Round by round: substitutions in a 63-residue minibinder against the UPF0225 protein Slit_2346

The target is UPF0225 protein Slit_2346, a bacterial protein from the Pseudomonadota that belongs to an uncharacterized protein family. The sequence used here may be only one domain of it. Everything below about binding, structures and outcomes alike, rests on computed structure predictions, not on measurements.

Target sequence: MKNQVTLCPCGSKKSFSACCAAYLDGSQIAATAEALMRSRYTAYAMLREDYLLATWHASARPASLGLAEDVPTKWLGLEVKRCEQQDADHAIVEFVARYKVGGRAYRLHEVSRFVRETGQWFYLDGDVG

Starting binder: QNEEEIEEKAFEYMKKKFKKRHPKDFKKWEKKGSSMKSFKKFMSKYIPGIILYNYVKDILKEQ

Modelled complex:
Amino acid sequence: MKNQVTLCPCGSKKSFSACCAAYLDGSQIAATAEALMRSRYTAYAMLREDYLLATWHASARPASLGLAEDVPTKWLGLEVKRCEQQDADHAIVEFVARYKVGGRAYRLHEVSRFVRETGQWFYLDGDVG
Amino acid sequence: QNEEEIEEKAFEYMKKKFKKRHPKDFKKWEKKGSSMKSFKKFMSKYIPGIILYNYVKDILKEQ
């Protein structure tokens, strides 16, 4: 049997059950923008659109993302390049993610902005480069 | 095919997709002048949009 060590997609080197699962099931709230960003990456990899929308700041939140309807995407890895706490309630996380679509490998590089409201971090928007 | 031609074809494909998926934001974009430049900014707000756009561009290059 091989489901005993399923590493978290986010690249933390922990098992999924010891890492992002608690964020995705709502039993734990991310305490930092980086933790939120990693949990959102895992949500993309697991098609958890509900989690993505719930952690999106309302000012920029889309009505839907259509993840289940899109071209199948296999997420291959995440590297967090830097985290910068701009003040108590604003942060950025720069990352590179790799993925495959239709047998083709791609890189996604984003500088993502996060805001904290009422003790909870939300994704706001980002610059893709 | 040159890059400009590929981008234009990909843009037309993505407009149809986004009109269906993000109809309210698509209408906002249309009211602002409907430029390809502003559409890329609109599309880049969504990781699924970025993924599809890059893929569509690549399959168009193979034609």
């Amino acid at each position: 049997m091989k489901n005993q060590v399923t590493l978290c997609p986010c690249g933390s080197k922990k098992s999924f059950s010891a890492c992002c699962a608690a964020y995705l099931d709502g039993s734990q709230i991310a305490a930092t923008a980086e933790a939120l960003m990693r949990s959102r990456y895992t949500a993309y990899a697991m098609l958890r659109e509900d989690y993505l929308l719930a952690t999106w700041h309302a000012s920029a939140r889309p009505a839907s993302l259509g993840l289940a309807e899109d071209v199948p995407t296999k997420w291959l890895g995440l590297e967090v390049k830097r985290c910068e706490q701009q003040d108590a309630d604003h942060a950025i996380v720069e990352f590179v993610a790799r993925y495959k679509v239709g047998g083709r490998a791609y890189r996604l590089h984003e500088v993502s902005r996060f805001v904290r409201e009422t003790g909870q971090w939300f994704y706001l928007d980002g610059d893709v480069g | 095919q040159n890059e400009e031609e590929i981008e234009e074809k990909a843009f037309e494909y993505m407009k149809k997709k986004f009109k269906k998926r993000h109809p309210k934001d698509f209408k906002k974009w249309e009211k602002k002048g409907s430029s390809m430049k502003s559409f890329k900014k609109f599309m880049s707000k969504y990781i699924p949009g970025i993924i599809l756009y890059n893929y569509v561009k690549d399959i168009l290059k193979e034609q």

The site on the target is a mostly greasy, aromatic patch with charged edges. Strands supply Trp75, Tyr99, Val101, Tyr106, Leu108 and Val128, along with Arg104. Beside them lie Tyr44, Leu67 and Glu69 from helices, and a loop region with Trp56, Pro62, Ala63, Leu65, Gly66 and Asp70. The binder covers the strands with its fourth helix (residues 47 to 62), while Tyr46, in the loop just before it, and Arg21, at the end of its first helix, reach the loop side. Each round below is compared with the reference, meaning the best design so far, which at this point is the starting binder.

Round 1 is Ile51 to Val, in the middle of helix 4. The predicted effect is negative, so the reference stays. Ile51 rests against the target's Trp75 and Tyr99, and Val51 still touches both, while the neighboring Leu52 even picks up Val71. The likely reason is size: valine is smaller and fills less of the space beside those two aromatics.

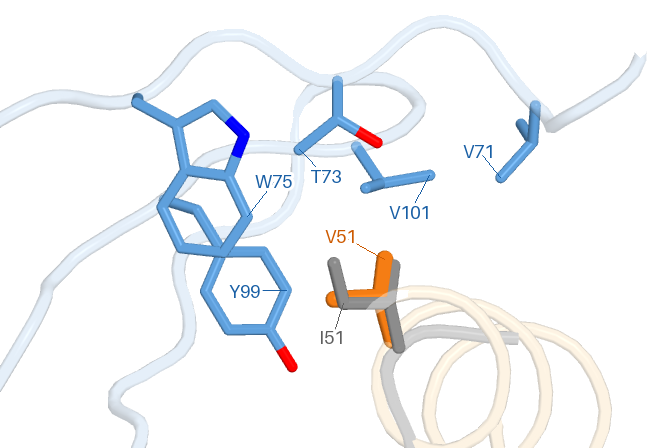
Close-up of Ile51 to Val, with the old side chain in gray, the new one in orange and target residues, including Trp75 and Tyr99, in blue. The close-ups each come from a single predicted structure, whose polar contacts are dashed; the discussion ignores those that don't recur across predictions.

Round 2 combines Pro48 to Leu with Leu52 to Tyr, both on helix 4. Together they are predicted to diminish binding strongly, and neither is kept. Pro48 sits on the target's Tyr44 and Leu67; Leu48 keeps Leu67 but trades Tyr44 for Asp70. Tyr52 makes a fuller contact with Val71 than Leu52 did, and the binder's Asp25 gains a hydrogen bond to the backbone of Ala63. Ile50, however, loses Leu108. A greasy leucine gains little from a charged aspartate, which may contribute, but the pair can't be untangled.

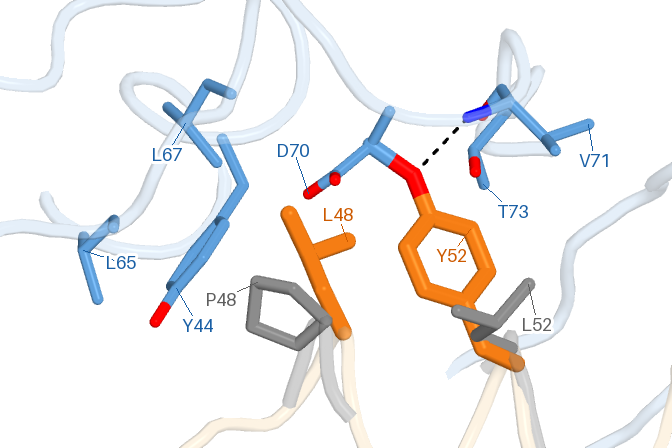
Close-up of Pro48 to Leu and Leu52 to Tyr, with target residues including Tyr44, Leu67, Asp70 and Val71.

Round 3 is Tyr46 to Val, in the loop leading into helix 4. It is predicted to be strongly deleterious, and the reference is unchanged. Tyr46 lies against the target's Trp56 and Pro62, whereas Val46 has no reliably predicted position there. Valine is probably too small, and lacks the aromatic ring, to replace what tyrosine does on this surface.

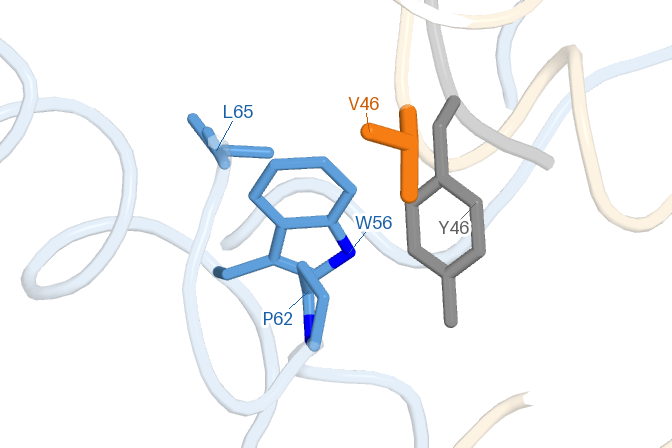
Close-up of Tyr46 to Val, with target residues Trp56, Pro62 and Leu65.

Round 4 pairs Pro48 to Phe with Glu62 to Asn, at opposite ends of helix 4. The pair is predicted to be deleterious and is dropped. Phe48 leaves Tyr44 and Leu67 and ends up against Asp70. At the other end, Glu62 has a salt bridge with the target's Arg104, and Asn62 retains only a marginal contact. Asparagine has no charge to offer Arg104, a plausible part of the loss, though the two changes are not separated.

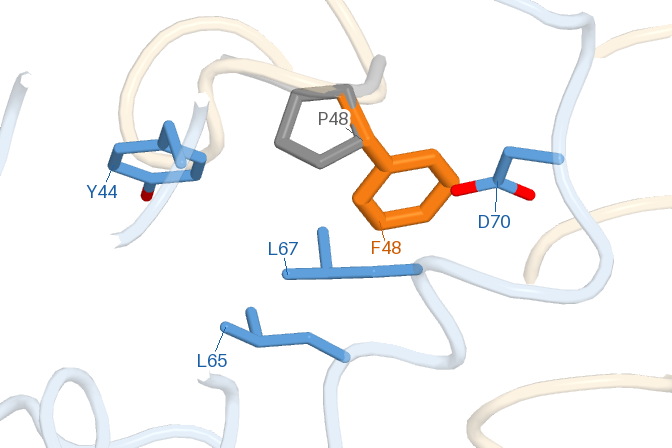
Close-up of Pro48 to Phe, with target residues Tyr44, Leu65, Leu67 and Asp70.

Round 5 makes Ile51 to Met and Tyr55 to Ala together. They are predicted to diminish binding by a large margin, so the reference holds. Ile51 covers Trp75 and Tyr99, and Tyr55 covers Val101, Gly102 and Arg104. Neither replacement is placed with confidence. Alanine is far too small to span what tyrosine covers, which likely hurts, but the share due to Met51 is unknown.

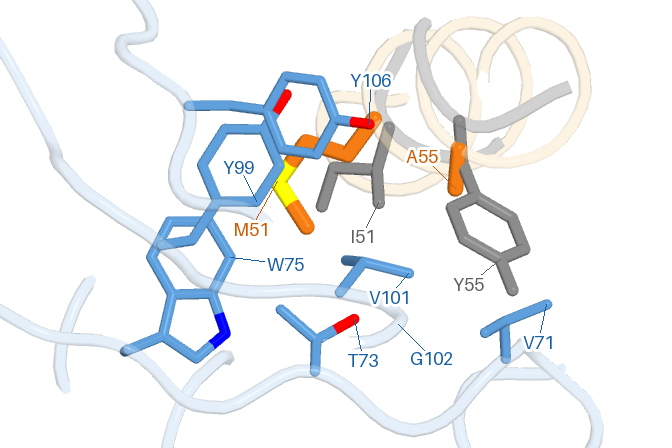
Close-up of Ile51 to Met and Tyr55 to Ala, with target residues including Trp75, Tyr99, Val101 and Gly102.

Round 6 tries His22 to Ser, in the loop after helix 1, with Tyr55 to Asn. The predicted effect is strongly negative, and both are discarded. His22 makes only a slight contact with the target's Ser64, so there is little to lose there. Tyr55 has much more at stake, and Asn55 has no dependable position over Val101, Gly102 and Arg104. The inference is that a small polar side chain cannot replace the tyrosine ring, though the round does not test it alone.

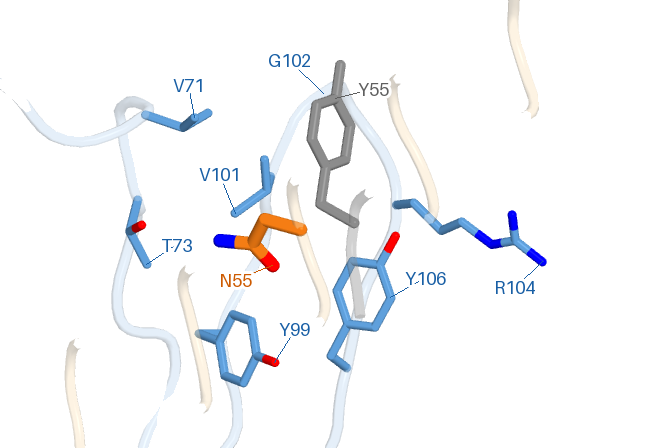
Close-up of Tyr55 to Asn, with target residues including Val101, Gly102, Arg104 and Tyr106.

Round 7 is Asn54 to Gln, on helix 4. Binding is predicted to weaken, and the reference remains as it was. The contacts don't say why: Gln54 still lies on the target's Tyr106, as Asn54 does, and His22 even gains a hydrogen bond to the backbone of Ser64. The two side chains share the same chemistry and differ only in length.

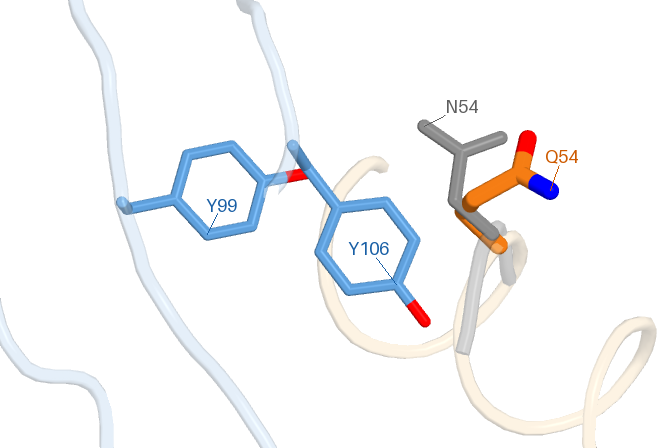
Close-up of Asn54 to Gln, with target residues Tyr99 and Tyr106.

Round 8 is Tyr46 to Phe. It is predicted to boost binding, and Phe46 is carried forward in the new reference. The side chain gives up Trp56, keeps Pro62 and adds Leu65. Nearby, Lys24 now touches Ala63, and Asp25 touches Pro62 and hydrogen-bonds to the backbone of Ala63. Phenylalanine keeps the ring but drops the polar hydroxyl, which probably suits a proline and a leucine.

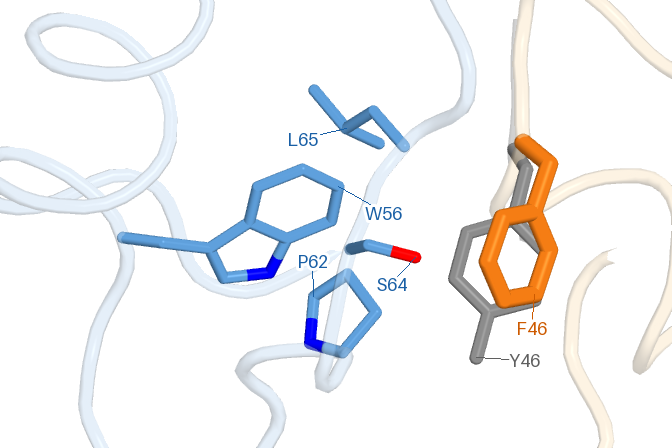
Close-up of Tyr46 to Phe, with target residues Trp56, Pro62, Ser64 and Leu65.

Round 9 joins Arg21 to Tyr with Ser44 to Thr, on helices 1 and 3. The pair is predicted to be strongly deleterious, and the reference keeps Arg21 and Ser44. Arg21 has salt bridges with the target's Glu69 and Asp70; Tyr21 touches Gly66 and keeps only a hydrogen bond to Asp70. Thr44 has a weaker hold on Val128 than Ser44, and Lys45 loses its contacts with Trp56, Ala60 and Pro62. Losing a positive charge beside two acids is a likely factor, but not an isolated one.

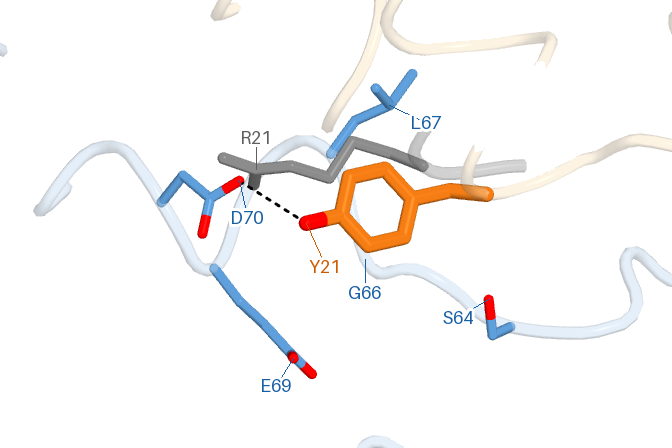
Close-up of Arg21 to Tyr, with target residues including Gly66, Glu69 and Asp70.

Round 10 combines Arg21 to Lys with Pro48 to Met. The predicted effect is positive, and both enter the reference. Lys21 keeps a salt bridge with Asp70, though not with Glu69, and gains packing on Gly66 and a hydrogen bond to its backbone. Met48 swaps Leu67 for Tyr44 and Asp70. Elsewhere, Tyr55 gains Gly102, while Ile47 loses Trp75 and Ile50 loses Leu108. Keeping the positive charge next to Asp70 fits the result, but credit cannot be divided between the two.

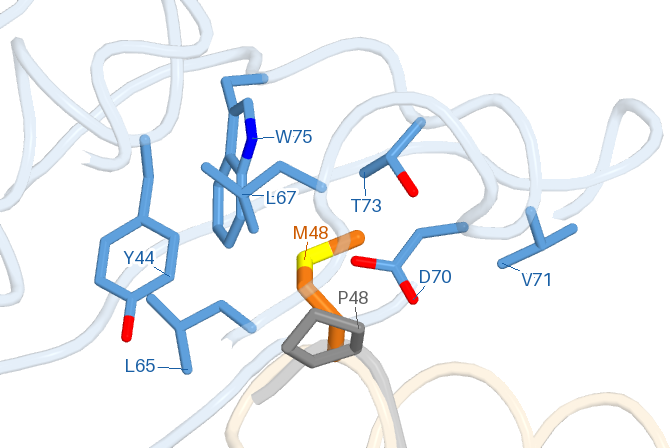
Close-up of Pro48 to Met, with target residues including Tyr44, Leu67, Asp70 and Trp75.

Round 11 makes Met36 to Lys, on helix 3, and Ile47 to Phe, at the start of helix 4. Together they are predicted to diminish binding sharply, and the reference does not move. Residue 36 has no steady target contact before or after. Phe47 keeps Tyr44 and Leu108 and adds Phe95 and Glu110, while Met48 loses Tyr44. More contacts with a much worse outcome is a result the contact list doesn't explain; the bulkier ring may fit poorly.

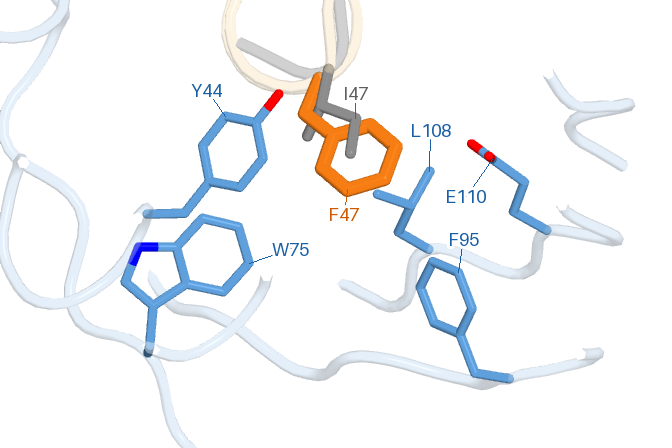
Close-up of Ile47 to Phe, with target residues Tyr44, Trp75, Phe95, Leu108 and Glu110.

Round 12 is Lys21 to Leu. It is predicted to be deleterious, and Lys21 stays. The salt bridge with Asp70 and both interactions with Gly66 disappear, leaving Leu21 with faint contacts to Glu69 and Asp70. Ile47 regains Trp75, but Met48 loses Tyr44. An uncharged, greasy side chain has nothing to pair with the acids here, which likely accounts for the drop.

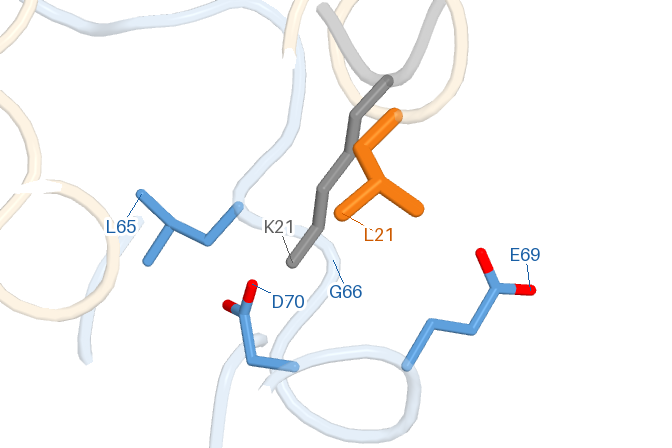
Close-up of Lys21 to Leu, with target residues Leu65, Gly66, Glu69 and Asp70.

Round 13 is Phe46 to Gln. The predicted loss is large, and Phe46 remains in the reference. Gln46 still touches Pro62 but lets go of Leu65, and Lys45 loses Pro62 as well. New contacts, a hydrogen bond from His22 to Ser64 and packing of Asp25 on Ala63, do not make up for it. A polar, non-aromatic side chain is probably a poor match for this greasy spot.

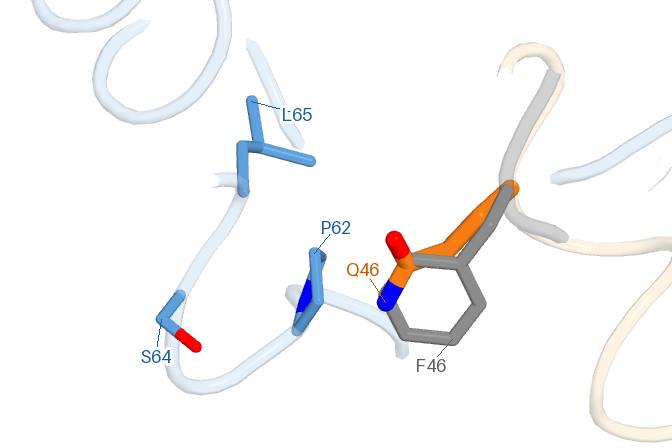
Close-up of Phe46 to Gln, with target residues Pro62, Ser64 and Leu65.

Round 14 changes two neighbors, Ile51 to Leu and Leu52 to Val. They are predicted to be strongly deleterious in combination, and neither is adopted. Leu51 holds Trp75 and Tyr99 and adds Thr73, Met48 gains Leu67, and Asn54 gains a hydrogen bond to Tyr99. Against that, Val52 loses Val71 and Lys24 loses Ala63. The shorter valine may simply not reach, but that seems a small loss for so large a drop.

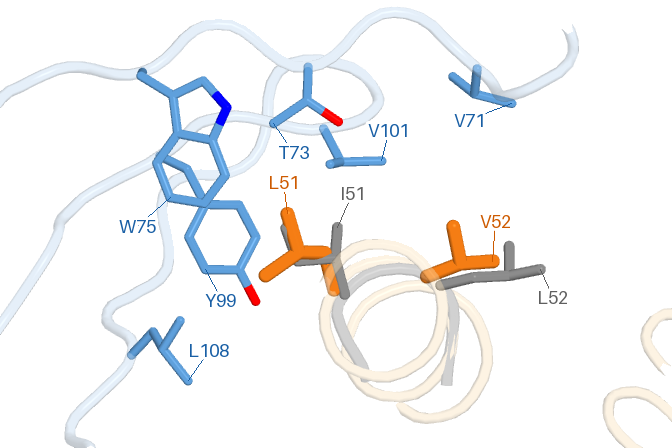
Close-up of Ile51 to Leu and Leu52 to Val, with target residues including Val71, Thr73, Trp75 and Tyr99.

Round 15 is Glu62 to Asp, near the end of helix 4. It is predicted to be neutral, and the reference keeps Glu62. Asp62 forms the same salt bridge with Arg104. Both side chains carry a negative charge, which seems to be what counts here, more than their difference in length.

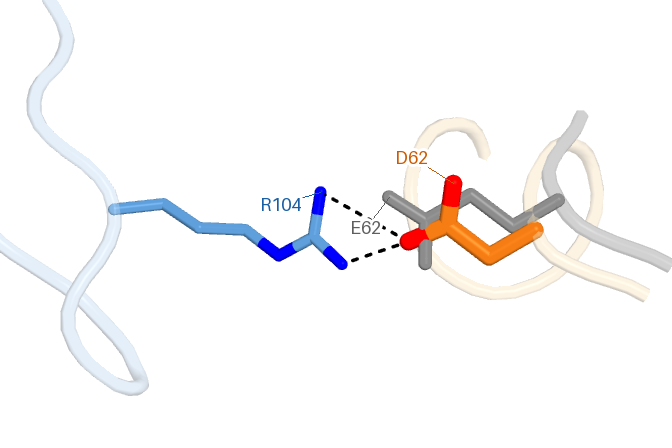
Close-up of Glu62 to Asp, with target residue Arg104.

Round 16 pairs Phe11 to Leu, on helix 1, with Ser44 to Glu, on helix 3. They are predicted to be beneficial, and both join the reference. Residue 11 has no steady target contact in either form. Glu44 settles against Val128, where Ser44 had only a loose touch, and Ile47 and Ile50 regain Trp75 and Leu108. The longer side chain at 44 may help by reaching further, but the two changes were not tested apart.

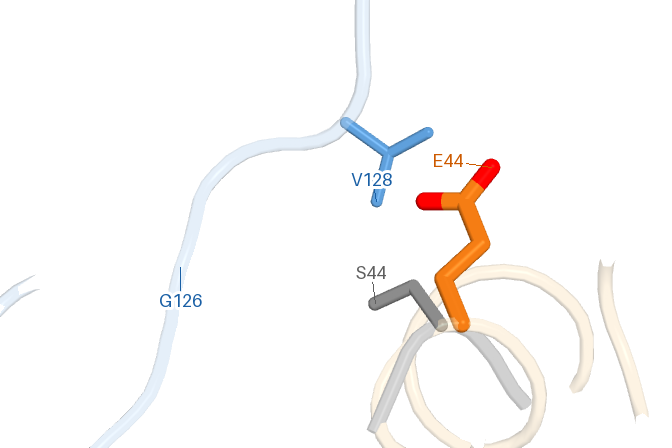
Close-up of Ser44 to Glu, with target residues Gly126 and Val128.

That makes the design from round 16 the best overall, predicted to bind far better than the starting binder. It carries Phe11 to Leu, Arg21 to Lys, Ser44 to Glu, Tyr46 to Phe and Pro48 to Met.

Best design: QNEEEIEEKALEYMKKKFKKKHPKDFKKWEKKGSSMKSFKKFMEKFIMGIILYNYVKDILKEQ

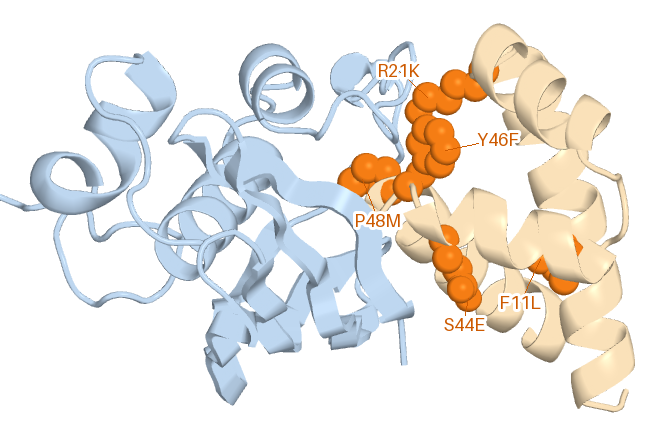
The whole complex, with the target in pale blue, the binder in pale orange and the side chains that differ from the start as orange spheres.

What does this target want from a binder? The predictions favor a large aromatic at 46, against Pro62 and Leu65: Phe does better than Tyr, while Val and Gln fail badly. Position 21 favors a positive charge beside Asp70; Leu loses ground on its own, and Tyr does so in a pair. Position 62 favors a negative charge facing Arg104, with Glu and Asp equivalent, and Asn part of a losing pair.

Along the middle of helix 4, Ile51 suits Trp75 and Tyr99. Val is worse alone, and Met and Leu appear only in losing pairs. Tyr55 looks important over Val101 and Arg104, since Ala and Asn both feature in heavy losses, and Asn54 is preferred to Gln beside Tyr106. The evidence is softer for keeping Ile47 and Leu52, for Met at 48 and for Glu at 44, because those changes were only tried alongside others. The things to avoid are shrinking the aromatics, removing charges that face Asp70 or Arg104, and assuming that more contacts mean better predicted binding; rounds 11 and 14 argue against that.